Side-chain substitutions in a nanobody against MXAN_3551

The nanobody covered a patch of the UPF0102 protein MXAN_3551, from Myxococcus xanthus, made of one helix face, a neighbouring strand and the loops around them. Leucines and phenylalanines gave the patch a hydrophobic centre, with basic side chains along its rim. All structures and outcomes here were computed rather than measured, with effects on binding read from models of the complex.

Target sequence: MRRAAPAERREYGNAGEEAAVRFLEAQGWRVRDRNWTCRFGELDVVAERDDLVCFVEVRMRSTATWGDPSHSVSFAKQRRVVKAALRYLFAHDLRGRMFRFDVISVVGRGERATVDHIPGAFDAGM

Starting nanobody: QVQLQESGGGLVQAGGSLRLSCAASGSSIKDLDIGWYRQAPGKEREFVAAIIGGEGTDYRDSVKGRFTISRDNAKNTVYLQMNSLKPEDTAVYYCAAIKLSSSVIPQYWGQGTQVTVSS

Modelled complex:
Amino acid sequence: MRRAAPAERREYGNAGEEAAVRFLEAQGWRVRDRNWTCRFGELDVVAERDDLVCFVEVRMRSTATWGDPSHSVSFAKQRRVVKAALRYLFAHDLRGRMFRFDVISVVGRGERATVDHIPGAFDAGM
Amino acid sequence: QVQLQESGGGLVQAGGSLRLSCAASGSSIKDLDIGWYRQAPGKEREFVAAIIGGEGTDYRDSVKGRFTISRDNAKNTVYLQMNSLKPEDTAVYYCAAIKLSSSVIPQYWGQGTQVTVSS
């Protein structure tokens, strides 16, 4: 009999990001980067479609019934994501492109996981 | 519309120092995220340093510890202090700004200032 190990929990996290990426690609997005890190924070997925560059925060949830948490990112997290996006923009010549911050909520586990995409979930405002 | 003007370039001996200035007009630098780039002849423009969120700084690895980016809100100016200069730092240095108050990633660039480091 095999026991669940810590690696299986990380596998679920990786599977959630994979579900988000598959969803984005099926919707016509091209994924530029995943888990891009700098001293200010991390960008889960950076995707582009047409002239839009989208910084996508991926959230894992066990159920969609937890209020409306799949549509919100704490203010502190939003600030970190915006700073990381700015650093990304300085590192990659994307000037003149449009930009947006999205949330993708992955609800459930495995192949039965559902993807909830919230375009423009937050802005760069301070 | 934002305008940026670099100054402070020149000829300096290897091991020497220069301080570049990027004076902004048309917007307060409090509302801008500002970085420095450089371009040597025949090479692609490369990132040097940025100041983000008013105080967060980052640098290309080859200049870290030698260069310092800073800002003076009262003078509406960002500085790049360049110490321990090497001949490979020779380039035209540009400041650039991003203003994320719009839905388009804006481009604001200065005209550049030449830095030449002699061996």

Numbering is sequential along each chain, with no antibody scheme. In the starting model, target Phe90 was surrounded by binder Asp33, Tyr37, Phe47, Ala50, Ile52 and Ile98. Asp58 of CDR2 formed a salt bridge with target Arg87, and the CDR3 backbone hydrogen-bonded to the target strand at Gly96, Arg97 and Phe99. Each round was built on and compared with the reference, meaning the best design so far.

Round 1 made G53A in CDR2 and was predicted to weaken binding greatly. Binder Gly53 had only grazed target Lys83, yet the alanine variant could not be placed confidently on the target. So faint a contact did not explain the result.

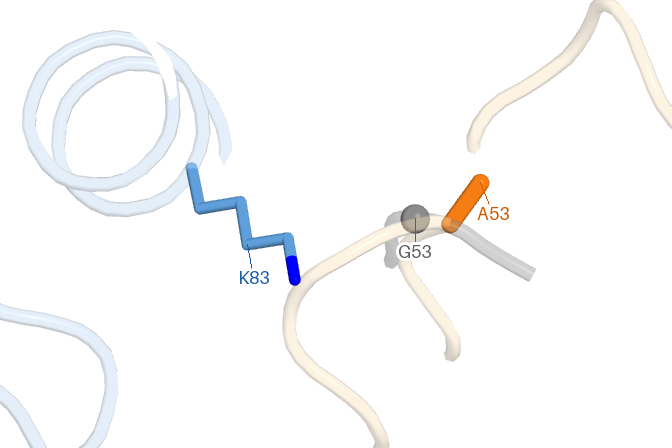
G53A laid onto the earlier pose beside target Lys83, with the old side chain gray, the new one orange and target residues blue. Only one of the repeated predictions is pictured each time, with dashes for its possible hydrogen bonds; the discussion ignores those that don't recur across predictions.

Round 2 tried I98L in CDR3, and predicted binding fell sharply. Binder Ile98 had rested against Leu86, Leu89 and Phe90 of the target helix, while the variant gave no reliable pose. Leucine is the same size but branches farther from the backbone, so shape may have mattered here.

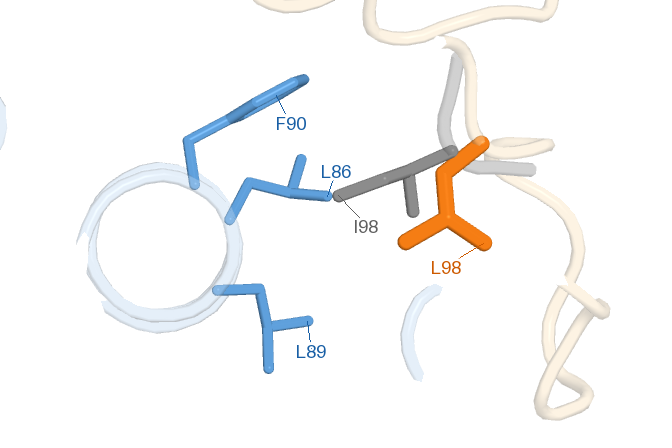
I98L laid onto the earlier pose, with target Leu86, Leu89 and Phe90.

In round 3, S103A also gave much weaker predicted binding. Ser103 of CDR3 had shared a backbone hydrogen bond with target Phe99, and with alanine the binder's position became uncertain. Alanine can make the same bond, so the serine hydroxyl may have helped shape the loop.

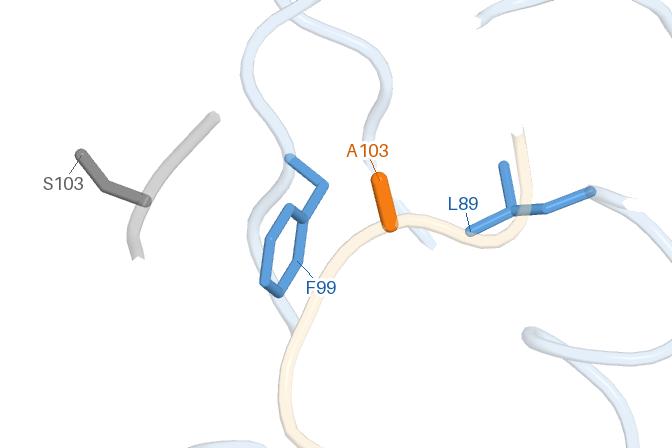
S103A laid onto the earlier pose, with target Leu89 and Phe99.

Round 4 combined L100I+S103A, at a large cost in modelled binding. Leu100 of CDR3 had lain against target Leu86, Phe99 and Ala124, spanning helix and strand. No dependable complex emerged, and since S103A had been damaging alone, the effect of L100I could not be separated.

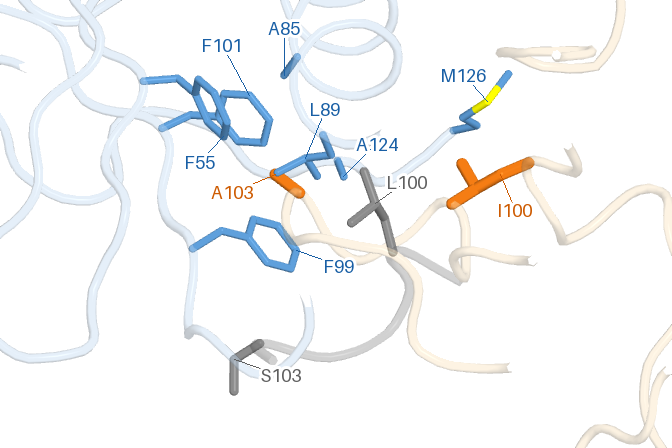
L100I+S103A laid onto the earlier pose, with target residues including Leu89, Phe99 and Ala124.

Round 5 introduced S103I, which was predicted to weaken binding severely. Without a trustworthy pose, the fate of the backbone bond to target Phe99 was unknown. Both a small and a bulky nonpolar replacement had now fared badly, consistent with a preference for serine's polar side chain.

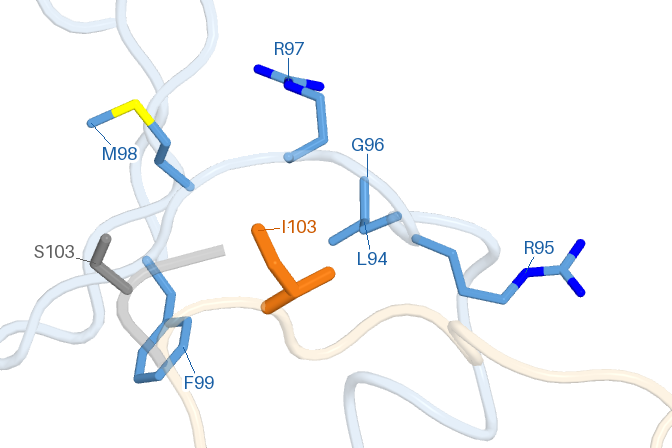
S103I laid onto the earlier pose, with target residues Leu94 through Phe99.

With I105Y in round 6, computed binding was far weaker. Ile105 of CDR3 had nestled among target Leu89, Leu94, Arg97 and Phe99 while its backbone bonded to Gly96 and Arg97. The variant had no convincing placement, perhaps because a tyrosine ring was too large to fit with the backbones still paired.

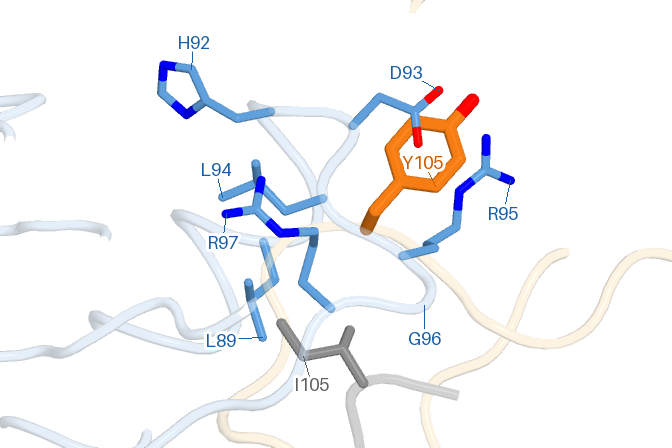
I105Y laid onto the earlier pose, with target residues including Leu89, Leu94, Gly96 and Arg97.

Round 7 made S102R, and predicted binding dropped steeply, leaving the starting design as the reference. Ser102 of CDR3 had only brushed target Phe99, and the arginine variant found no well-defined pose. A long cation might suit this arginine-rich surface poorly, but the contacts gave no clear cause.

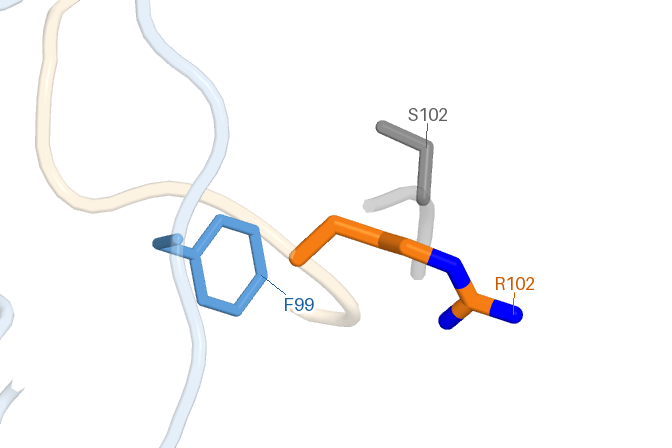
S102R laid onto the earlier pose, with target Phe99.

Round 8 made P106I and was predicted to strengthen binding greatly, so this variant became the reference. Neither proline nor isoleucine at this CDR3 position kept a steady contact with the target, which left the gain unexplained by direct packing. Proline restricts the backbone, and replacing it may have let the neighbouring binder Ile105 sit more comfortably along the target strand.

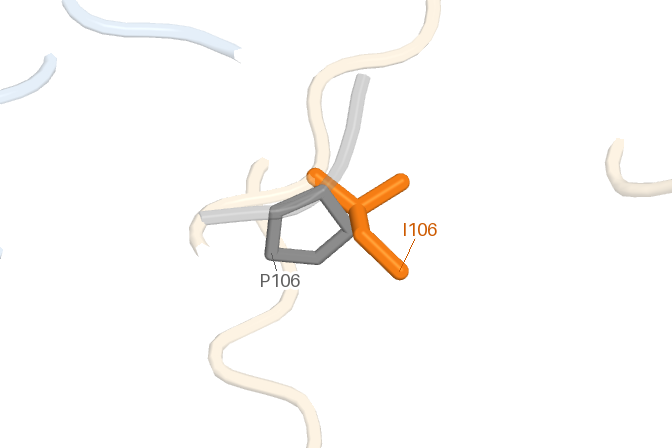
P106I, with no target residue close enough to be drawn.

Round 9 added I105V to the new reference and weakened predicted binding. Valine kept the backbone bonds to target Gly96 and Arg97 and the packing against Leu89 and Phe99, but no longer packed against Leu94 or Arg97. Binder Gln107 picked up a contact with target Arg95, which evidently did not compensate. Isoleucine's extra carbon seemed to fill useful space.

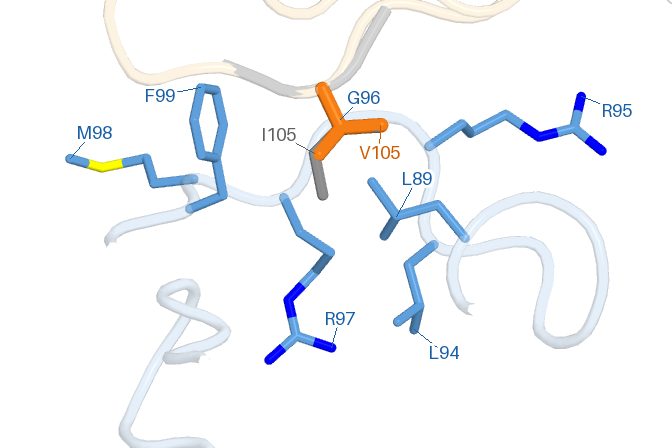
I105V, with target residues including Leu89, Leu94, Arg97 and Phe99.

In round 10, G56N+I98L was predicted to weaken binding. Asn56 in CDR2 leaned on target Phe40, which the glycine had hardly reached, while binder Leu98 held target Leu89 and Phe90 but lost Leu86. That loss was a plausible cause and agreed with round 2, although the paired substitutions prevented firm attribution.

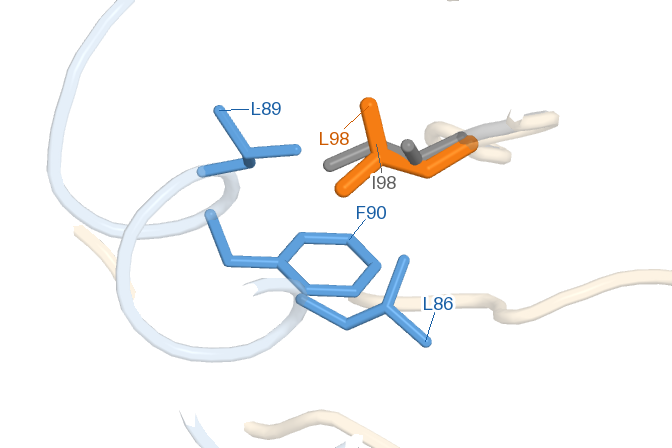
I98L, with target Leu86, Leu89 and Phe90.

Round 11 tested G53L, and modelled binding declined. The glycine's glancing contact with target Lys83 gave way to an equally marginal one between leucine and target Met126. Binder Ile52 lost its packing against target Arg87, while binder Gln107 gained target Arg95. The added bulk apparently found little to rest on in this setting.

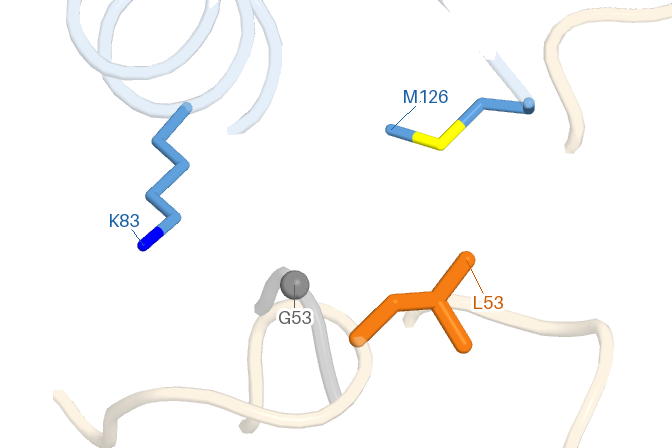
G53L, with target Lys83 and Met126.

L100Y, in round 12, brought a large loss of predicted binding. Tyrosine retained the leucine's contacts with target Leu86, Phe99 and Ala124 and added Met126, and binder Gln107 again met target Arg95. However, binder Val104 came away from target Gly96, and binder Ile105 lost both its packing against Leu94 and its backbone bond to Gly96. The larger ring probably displaced CDR3 from part of the strand.

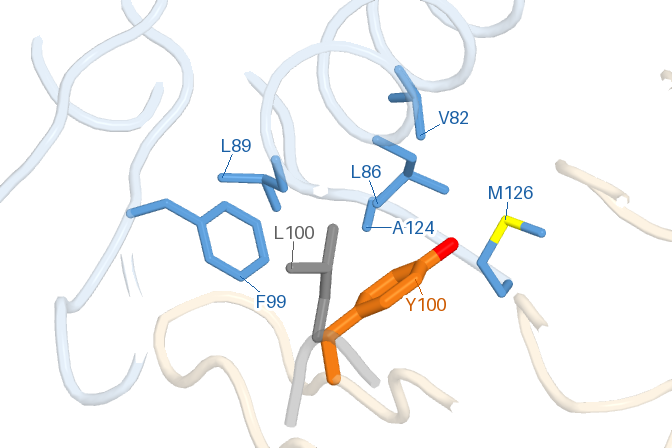
L100Y, with target residues including Leu86, Phe99, Ala124 and Met126.

Round 13 paired A50N+L100Q and was predicted to weaken binding heavily. Ala50 of CDR2 had touched target Phe90, and binder Leu100 had covered target Leu86, Phe99 and Ala124. The variant could not be positioned reliably. Both substitutions put polar amides where nonpolar groups had met hydrophobic surface, so either or both could have been responsible.

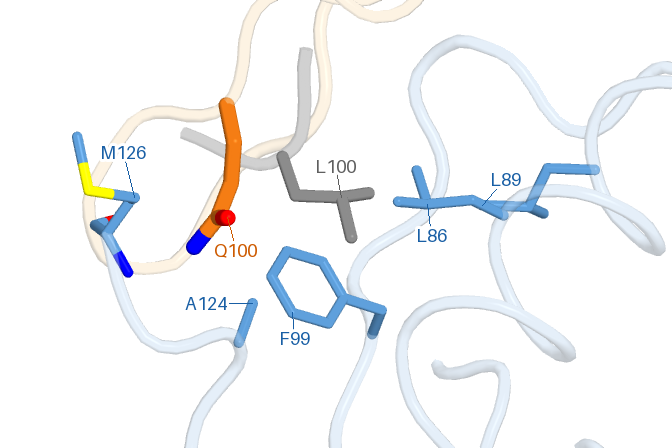
L100Q laid onto the earlier pose, with target residues including Leu86, Phe99 and Ala124.

After D58E+V104I in round 14, computed binding was much weaker. Binder Asp58 had lain against target Arg39, Phe40 and Arg87, whereas glutamate kept only Phe40 and lost the Arg87 salt bridge. Binder Ile104 touched target Gly96 as valine had, and binder Asp33 lost contact with target Phe90. The longer acid probably misplaced its charge, though V104I was never tested alone.

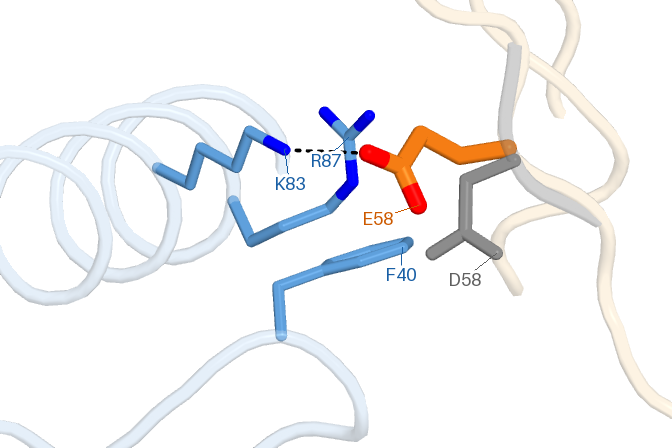
D58E, with the old binder laid onto the new pose beside target Phe40, Lys83 and Arg87.

Round 15 combined D33S+G53L, which was predicted to strengthen binding and became the reference. In CDR1, Ser33 kept the aspartate's contact with target Phe90 but gave up Leu86, against which binder Leu53 now settled. Binder Glu55 gained salt bridges to target Arg79 and Lys83, while binder Ile52 again lost target Arg87. Since G53L alone had been unfavourable, the smaller, neutral serine may have made room for the leucine. Whether D33S would have helped alone remained unknown.

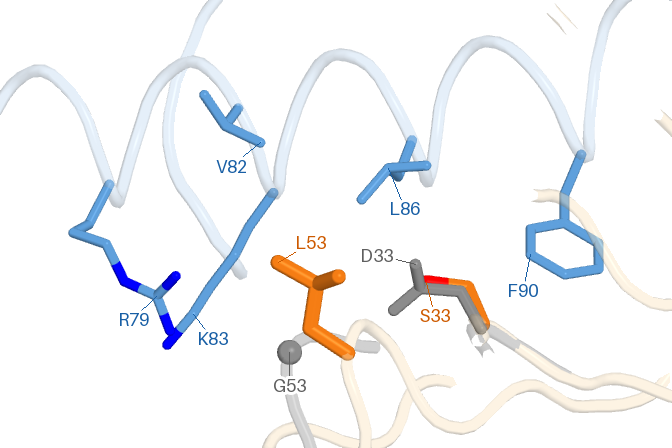
D33S+G53L, with target Arg79, Val82, Lys83, Leu86 and Phe90.

The best design overall carried D33S+G53L+P106I. It had a confidently modelled interface and was predicted to bind far more strongly than the starting nanobody.

Final nanobody: QVQLQESGGGLVQAGGSLRLSCAASGSSIKDLSIGWYRQAPGKEREFVAAIILGEGTDYRDSVKGRFTISRDNAKNTVYLQMNSLKPEDTAVYYCAAIKLSSSVIIQYWGQGTQVTVSS

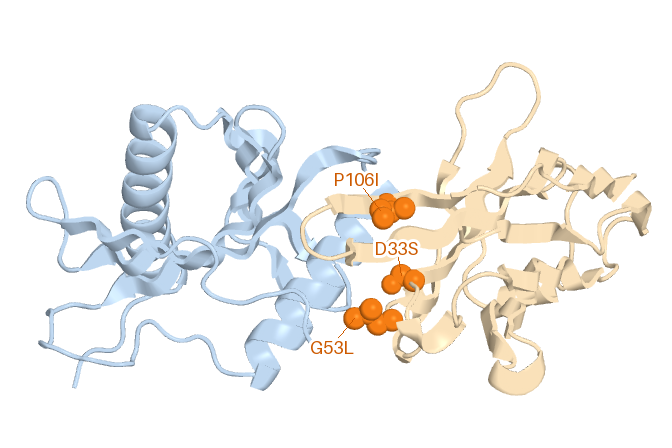
The whole final complex, with the target pale blue, the binder pale orange and the side chains changed by D33S+G53L+P106I as orange spheres.

Taken together, the predictions favoured closely fitted hydrophobic cover for the target helix. Binder Tyr37, Phe47, Ala50, Ile52 and Ile98 enclosed target Phe90, with Tyr37 also hydrogen-bonding to its backbone, and isoleucine was preferred to leucine at 98. Leucine at binder position 53 reached target Leu86 only with serine at 33. Along the strand, the models favoured binder Leu100, Ser103 and Ile105 with the backbone pairing intact, and isoleucine over proline at 106. The basic rim suited well-placed acids, with binder Asp58 facing target Arg87 and binder Glu55 facing Arg79 and Lys83.

The predictions argued against tyrosine at binder positions 100 and 105, valine at 105, nonpolar replacements at 103, arginine at 102 and enlarging 53 alone. Less certainly, because they came in pairs, they disfavoured amides at 50 and 100 and a longer acid at 58.